Substitutions in an antibody Fv against a Holliday junction resolvase

The target was a Holliday junction resolvase from the TACK group of archaea, possibly a single domain of the protein. The modelled site was a largely helical surface, rich in charged residues and bordered by strands and loops.

Target sequence: MSRGYVRGRYAEERLVAKLLTAGWIACRTPMSGGAAQVDVEAIKPSERRLALIEVKSTLKSSITIPVDSLEKMRARFESWYKHMMRDDWRVEYVLAVLWRVKGGRGFWTLKDIRGYVEQAKPLTARRDDKEWTWRP

Starting Fv: VH: EVTLKESGPALVKPTQTLTLTCTFSGFSLSTSTVTVGWIRQPPGKALEWLANIYYNDDKAYNPSLKNRLTISKDTSKNQVVLTMTNMDPVDTATYYCARRNFFGLDVWGQGTMVTVSS VL: DIQMTQSPSSLSASVGDRVTITCLASEDIRKYLAWYQQKPGKAPKLLIYAADDLQSGVPSRFSGSGSGTDYTLTISSLQPEDFATYYCQQYRRSPLTFGGGTKVEIK

The two are predicted to dock like this:
């Protein structure tokens, strides 16, 4: 396994653990999703919420999410969930970034990115972005 | 039951700013997976998308009109407001607000006709 | 911008006829396509989403098909209430764009 894959998997596992603590049913998505892929998918039935989550881990102060990644998230909804979400469930597209620090655990920012997904627009997430964060 | 209704002036003079309000009921923009958008239709012509506003306050605009359009919401009043600056007779159209879910524009208002003339 | 070209722009048909309307996108839209019906003086009504999924309450004589750039709306047996203008719309990416419309008239 490459170093990037191991760091990616570790970040995803940490996020899943945090979501479980917050009352979600969450898991890492199977790697063979192809054009219909997210990193983590989660449901919170008490609030009728589905979250489709892209996970990044970086030492940089910013990261750009390309349109292709956003389109894979949307395709995941269309392929797996669209027929189940005819009722008043909320479907949320989330970018989760673990901002790593040398010698430390780092910290998370979680952003609702539905507008970027539906517009197919690239976005740049920054370490110091103000909260308009996704709240678990 | 879900409804939307457009309100605003029927007549606007060239160069003036148009303000349209969409008042809706049966859903909330703060607790829902839907968005509200504006679409116009000149008499006898095709539909044209103008703008969307999302529950998280993200906005999307038709780039051909981007410098003329502003969309905003008042979630407590169940209202979405569109302003369009520098009106011209070619902007004469019926203006619709509509709810967009993941399944398209599933509920439309009745539309309001806006005529731009001196 | 993704351009949507509808054909024909109008057609005449009789009750009971099979009617086919086509919509061509300028690039792949991944089945992110909706069809709307509009009767004179009325707002549009959603018929089909995701290229081939029928909206609730829409009669089964309406169907959609296609993938990539080529999409089709079919009315299997035209009814008197189906005389209207039909629009396709892509929602793969902003700006959201409509086809020019197809007016279906009584023959």
């Amino acid at each position: 396994m490459s170093r990037g894959y191991v760091r990616g998997r570790y970040a995803e596992e940490r996020l899943v653990a945090k979501l479980l603590t917050a009352g979600w049913i969450a898991c890492r998505t199977p790697m063979s999703g192809g054009a219909a892929q997210v990193d983590v998918e989660a449901i919170k039935p008490s609030e009728r919420r589905l979250a489709l989550i892209e996970v990044k881990s970086t030492l940089k102060s910013s990261i750009t999410i390309p349109v292709d990644s956003l389109e894979k998230m949307r395709a995941r909804f269309e392929s797996w969930y669209k027929h189940m979400m005819r009722d008043d469930w909320r479907v949320e597209y989330v970018l989760a970034v673990l901002w790593r620090v040398k010698g430390g655990r780092g910290f998370w920012t979680l952003k609702d990115i539905r507008g970027y997904v539906e517009q197919a627009k690239p976005l740049t997430a920054r370490r110091d972005d103000k909260e308009w964060t996704w709240r678990p | 039951e879900v409804t939307l209704k457009e309100s605003g002036p029927a007549l606007v003079k060239p160069t003036q700013t148009l303000t349209l309000t969409c008042t809706f009921s049966g859903f909330s923009l703060s607790t829902s997976t839907v968005t509200v958008g504006w679409i116009r239709q000149p008499p006898g012509k095709a539909l044209e998308w103008l703008a969307n506003i999302y529950y998280n306050d993200d906005k999307a605009y038709n780039p051909s009109l981007k410098n003329r359009l502003t969309i905003s919401k008042d979630t407590s009043k169940n209202q979405v407001v569109l302003t369009m600056t520098n009106m011209d007779p070619v902007d004469t159209a019926t203006y619709y607000c509509a709810r967009r879910n993941f399944f398209g524009l599933d509920v439309w208002g009745q539309g309001t006709m806006v005529t731009v003339s001196s | 911008d993704i351009q949507m070209t509808q054909s024909p722009s109008s057609l005449s048909a009789s009750v009971g006829d099979r009617v086919t309307i086509t919509c061509l996108a300028s690039e792949d839209i991944r089945k992110y396509l909706a069809w709307y019906q509009q009767k004179p003086g009325k707002a549009p009504k959603l018929l089909i989403y995701a290229a081939d999924d029928l909206q609730s309450g829409v009669p089964s004589r309406f169907s959609g098909s296609g993938s990539g750039t080529d999409y089709t709306l079919t009315i299997s047996s035209l009814q008197p209430e189906d005389f209207a203008t039909y629009y396709c719309q892509q929602y793969r990416r902003s700006p959201l764009t409509f086809g020019g419309g197809t007016k279906v008239e009584i023959k």

All structures and changes in binding described here were computed, and none was measured at the bench. Heavy and light chain residues carry the prefixes H: and L:, target residues carry none, and numbering runs sequentially along each chain.

In the starting model, L:R30, L:R92 and L:R93 formed salt bridges with E71, and L:D53 paired with K82. H:Y54 and H:R100 engaged E118, while H:F102 lay against F77, V91, Y93 and R114. Each step was made on, and compared with, the parent sequence, meaning the best design up to that point.

With L:R30W in place, the Fv was predicted to bind far more loosely. The tryptophan still rested on E71 but could not form arginine's salt bridge, and the backbone hydrogen bond between L:S94 and Q119 also disappeared. A bulky aromatic probably suited this acidic neighbourhood less well than a flexible cation.

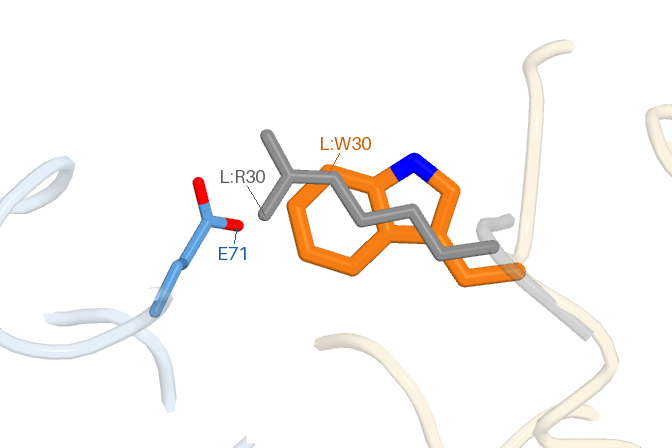
L:R30W beside E71, with the old side chain gray, the new one orange and target residues blue. Throughout, dashed lines are the polar contacts of just the one model drawn; the text counts only contacts that most of the models share.

The pair H:N56R + L:S94A fell far short of the parent sequence in predicted binding. H:N56 had hydrogen-bonded to D112, whereas the longer arginine reached the backbone of T133. L:A94 still touched Q119 but lacked the backbone hydrogen bond, and L:R93 lost its salt bridge to E71. Either substitution could have been responsible.

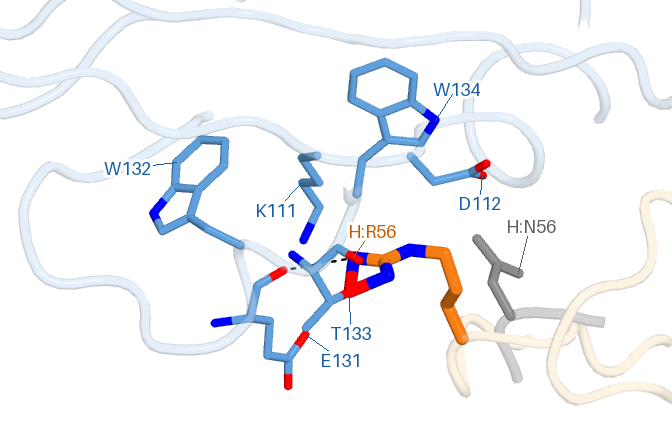
H:N56R with nearby target residues, including D112, W132 and T133.

The next step was L:R30Y + L:D53S, and the computed hold was much looser. It removed the charges that had paired with E71 and K82. That was a plausible cause, but the variant could not be placed reliably on the target, so its contacts remained unknown.

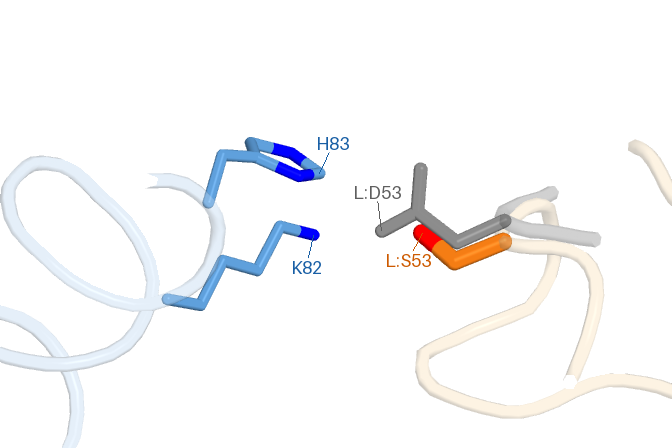
L:D53S beside K82 and H83.

Once H:G104A was introduced, the Fv was predicted to bind more tightly, and this became the parent sequence. Neither residue made a lasting contact with the target. Elsewhere, H:N101 gained a backbone hydrogen bond to R114, while H:N56 let go of D112 and H:Y54 lost its packing against E118. Alanine restricts the backbone more than glycine, so it may have acted by shaping CDR-H3.

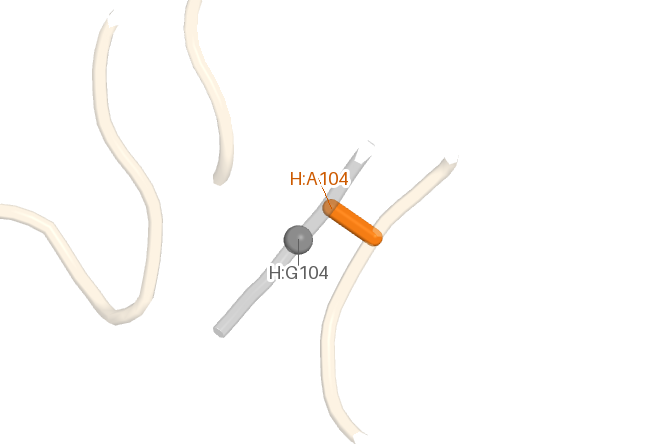
H:G104A, with no target residue close enough to be drawn.

H:Y54K greatly underperformed the parent sequence in the prediction. The tyrosine had lain across R114 and G115 and hydrogen-bonded to E118, and with lysine no dependable binding arrangement emerged. Although lysine could in principle pair with E118, it apparently could not replace the ring and its hydroxyl.

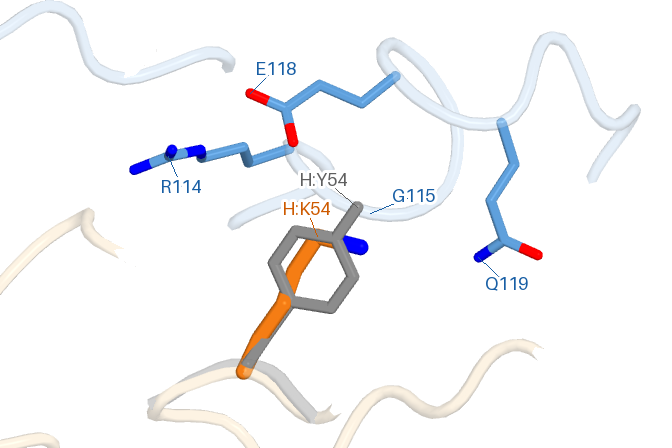
H:Y54K laid onto the earlier design's pose, near R114, G115, E118 and Q119.

Then came L:Y32M + L:R92E, which left the modelled grip far weaker. L:Y32 had covered R74 and E78, and L:R92 had made a salt bridge to E71 and a backbone hydrogen bond to R74. The variant's placement was too uncertain to read. Repulsion between the new glutamate and E71 seemed likely, but could not be separated from loss of the ring.

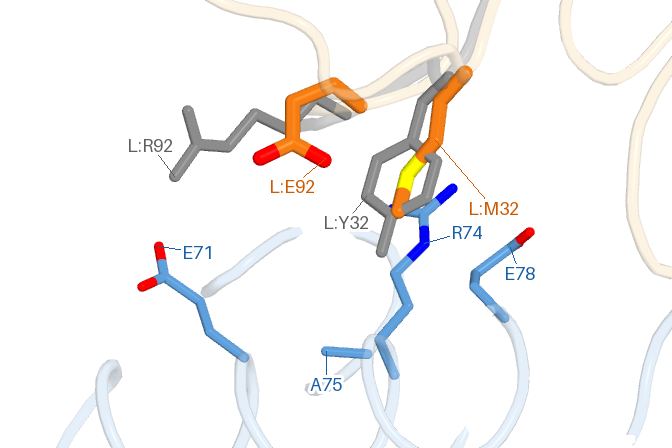
L:Y32M + L:R92E near E71, R74, A75 and E78.

Carrying L:R30S + L:S94G, the Fv was expected to bind more loosely. In this parent sequence L:R30 only grazed A75, and serine made no persistent contact. L:G94 kept the backbone hydrogen bond to Q119 but no longer nestled against it. Lost packing, added flexibility or reduced positive charge could each have contributed.

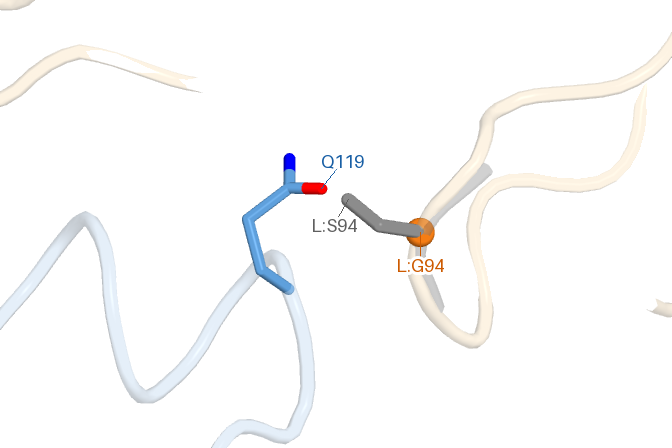
L:S94G beside Q119.

H:T33N + L:L96W outperformed the parent sequence in predicted binding, and both substitutions were carried forward. H:N33 did what threonine had done, resting on R90 and making a backbone hydrogen bond to R114. L:L96 had made no regular contact, whereas tryptophan reached E118 and Q119 and hydrogen-bonded to the E118 backbone. An indole offers both a broad face and a hydrogen-bond donor, which may explain the gain, although neither substitution was tried alone.

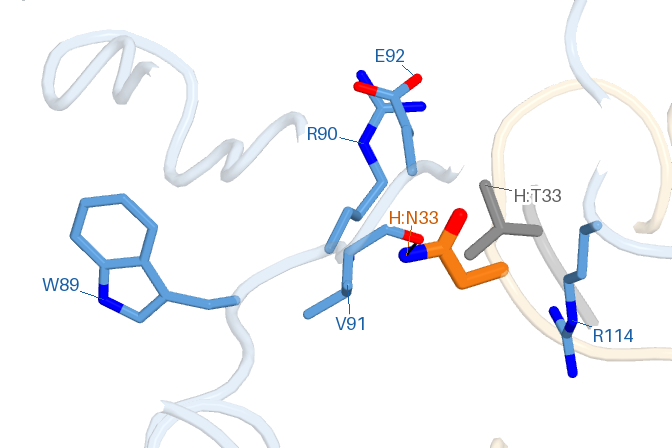
H:T33N among W89, R90, V91, E92 and R114.

The following substitution, H:D58F, tightened the computed hold and joined the parent sequence. Aspartate had only brushed D112, G115 and Y116, while phenylalanine settled against G115, Y116 and W132. In addition, H:Y55 picked up R114, L:R93 reached A120, and L:S94 added a hydrogen bond to Q119. This aromatic patch, with acidic D112 alongside, presumably suited a nonpolar ring better than a carboxylate.

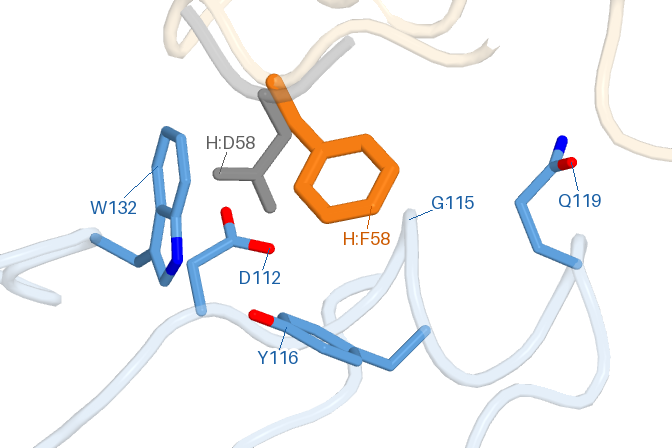
H:D58F with D112, G115, Y116, Q119 and W132.

With L:R30K, the Fv was predicted to bind about as before, so the parent sequence stayed. Arginine by now scarcely reached E71, and lysine formed a salt bridge with it. Such a pair may gain little more than it costs to strip water from the charges.

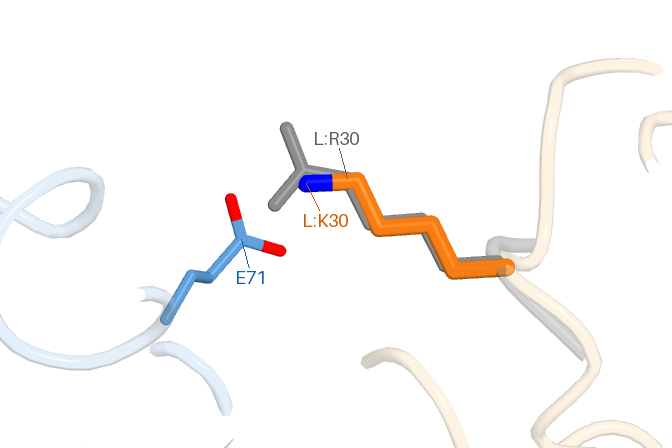
L:R30K beside E71.

H:N33Q roughly matched the parent sequence in modelled binding and was set aside. Glutamine kept the contacts with R90 and R114 but lost a hydrogen bond that asparagine now made to the W89 backbone, and H:R100 came close to the similarly charged R114. The bond to W89 therefore looked dispensable.

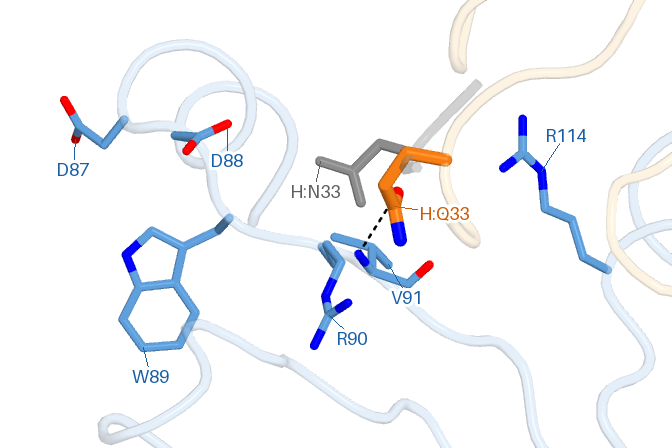
H:N33Q with nearby target residues, including W89, R90 and R114.

The next step, H:Y54E, loosened the predicted hold. Glutamate found a hydrogen bond to the G115 backbone, but gave up tyrosine's packing on R114, G115 and E118 and put a negative charge beside E118. H:Y55 also lost its packing, and H:N33 its bond to R114. Since both lysine and glutamate fared poorly, the position seemed to need the neutral aromatic side chain.

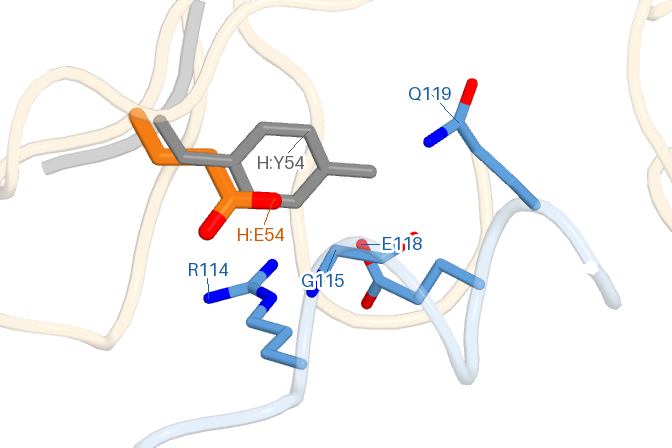
H:Y54E near R114, G115, E118 and Q119.

After H:A60N, the Fv was expected to bind much as it had, and alanine was retained. Asparagine stayed against Q119 and added a hydrogen bond to it, but L:S94 lost a hydrogen bond and L:W96 its packing to that same residue. H:F103 also left E78, and H:R100 approached R114. The gains and losses may simply have cancelled.

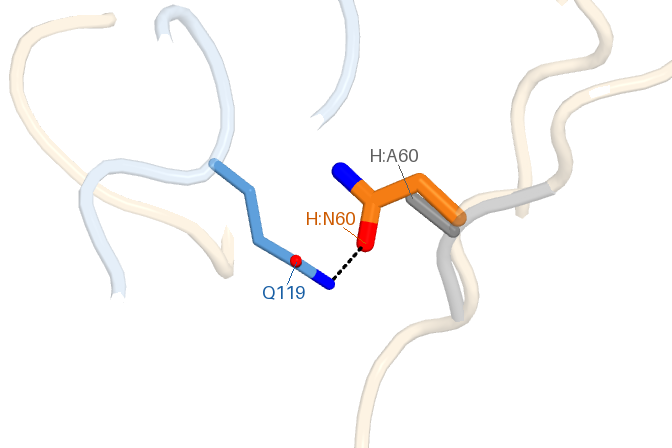
H:A60N beside Q119.

H:T35S + H:N101Y came out about level with the parent sequence in the prediction and was not kept. H:S35 lost threonine's glancing contact with R114. H:Y101 traded the backbone hydrogen bond to R114 for packing against D87 and a bond to its backbone. H:S32 gained a backbone bond to R114 while L:W96 lost E118, suggesting another even exchange.

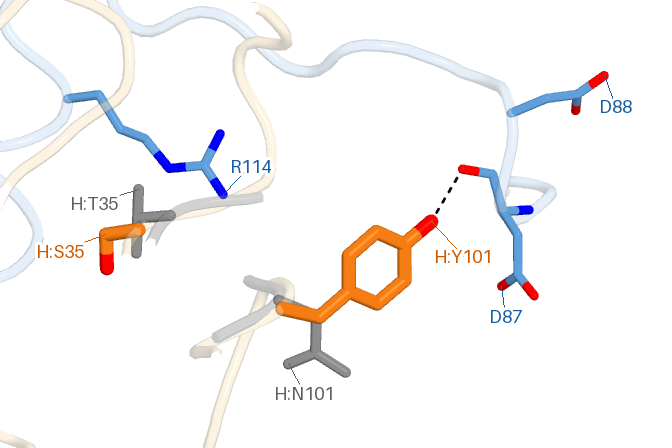
H:T35S + H:N101Y with D87, D88 and R114.

L:Y32W made the computed hold neither noticeably tighter nor looser, and tyrosine stayed. The larger ring kept R74 and E78 and extended over E71 and A75. The contacts did not explain why this wider coverage brought no benefit.

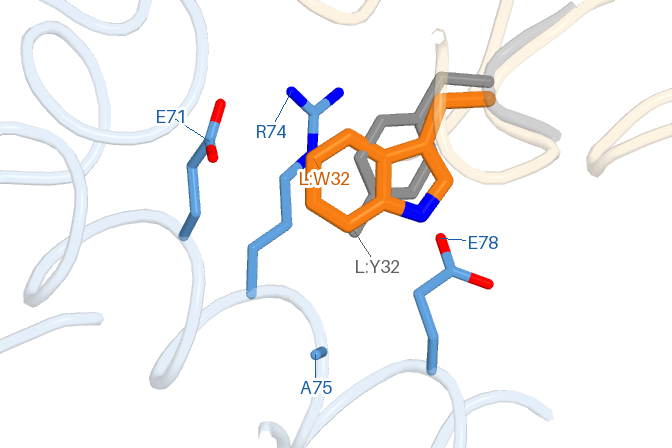
L:Y32W near E71, R74, A75 and E78.

With H:F102G, predicted binding was about unchanged, and the parent sequence stood. Phenylalanine had pressed against F77, R90, V91 and R114, whereas glycine only skimmed M85, R114 and E118. H:N101 lost its bond to R114, and L:W96 its contacts with E118. A new hydrogen bond from H:N33 to R114 and a salt bridge from L:D53 to R86 may have compensated.

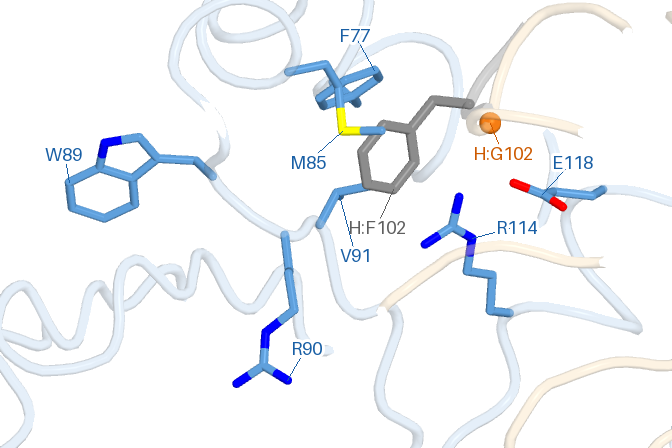
H:F102G with surrounding target residues, including F77, R90, V91 and R114.

H:R100F + L:Y91W underperformed the parent sequence in predicted binding. H:F100 removed a positive charge from beside R74, but replaced the salt bridge to E118 with simple packing. L:W91 kept its backbone hydrogen bond to R74 and also leaned on that residue. Meanwhile L:W96 lost E118, and H:N101 its bond to R114. Poorer engagement of E118 was a plausible cause, though the substitutions were not separated.

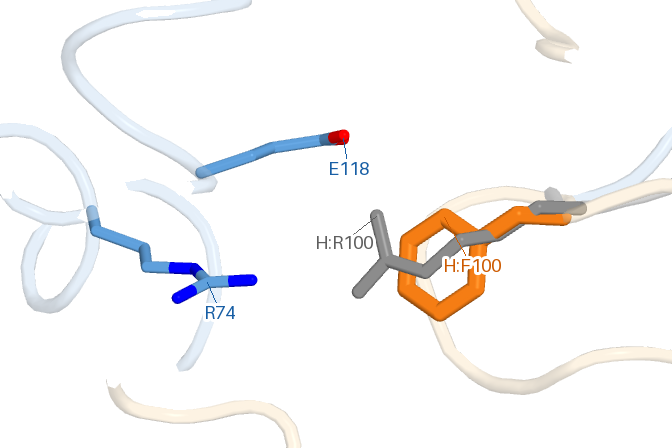
H:R100F with R74 and E118.

The best design overall carried H:T33N + H:D58F + H:G104A + L:L96W. It was predicted to bind far better than the starting Fv, and its interface was modelled with confidence.

Final Fv: VH: EVTLKESGPALVKPTQTLTLTCTFSGFSLSTSNVTVGWIRQPPGKALEWLANIYYNDFKAYNPSLKNRLTISKDTSKNQVVLTMTNMDPVDTATYYCARRNFFALDVWGQGTMVTVSS VL: DIQMTQSPSSLSASVGDRVTITCLASEDIRKYLAWYQQKPGKAPKLLIYAADDLQSGVPSRFSGSGSGTDYTLTISSLQPEDFATYYCQQYRRSPWTFGGGTKVEIK

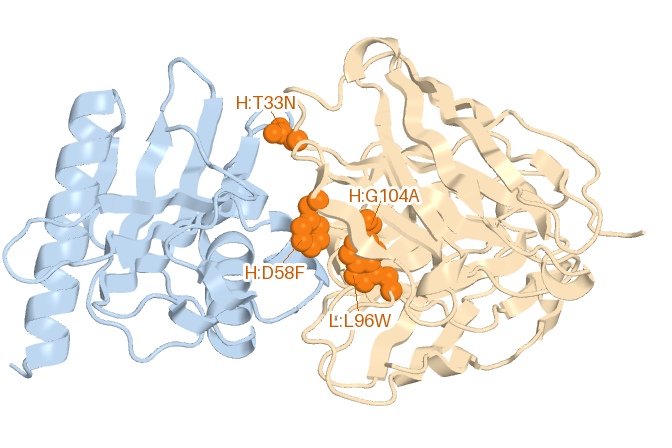
The whole final complex, with the target pale blue, the binder pale orange and side chains that differ from the start as orange spheres.

Taken together, the predictions favored aromatic side chains along the target's helical stretch from R114 to Q119: H:Y54 over R114, G115 and E118, H:F58 against Y116 and W132, and L:W96, introduced together with H:N33, against E118 and Q119. They also favored alanine over glycine at H:104, away from direct contact. Complementary charges appeared worth keeping, with H:R100 facing E118, L:D53 facing K82, and L:R92 and a basic L:30 near E71, as did L:S94 against Q119, although most of that evidence came from paired substitutions. The predictions tolerated the substitutions tried at H:35, H:60, H:101 and H:102, along with glutamine at H:33 and tryptophan at L:32. They argued against a charge of either sign at H:54, a bulky aromatic at L:30, and combinations that stripped away the partners of E71, K82 or E118.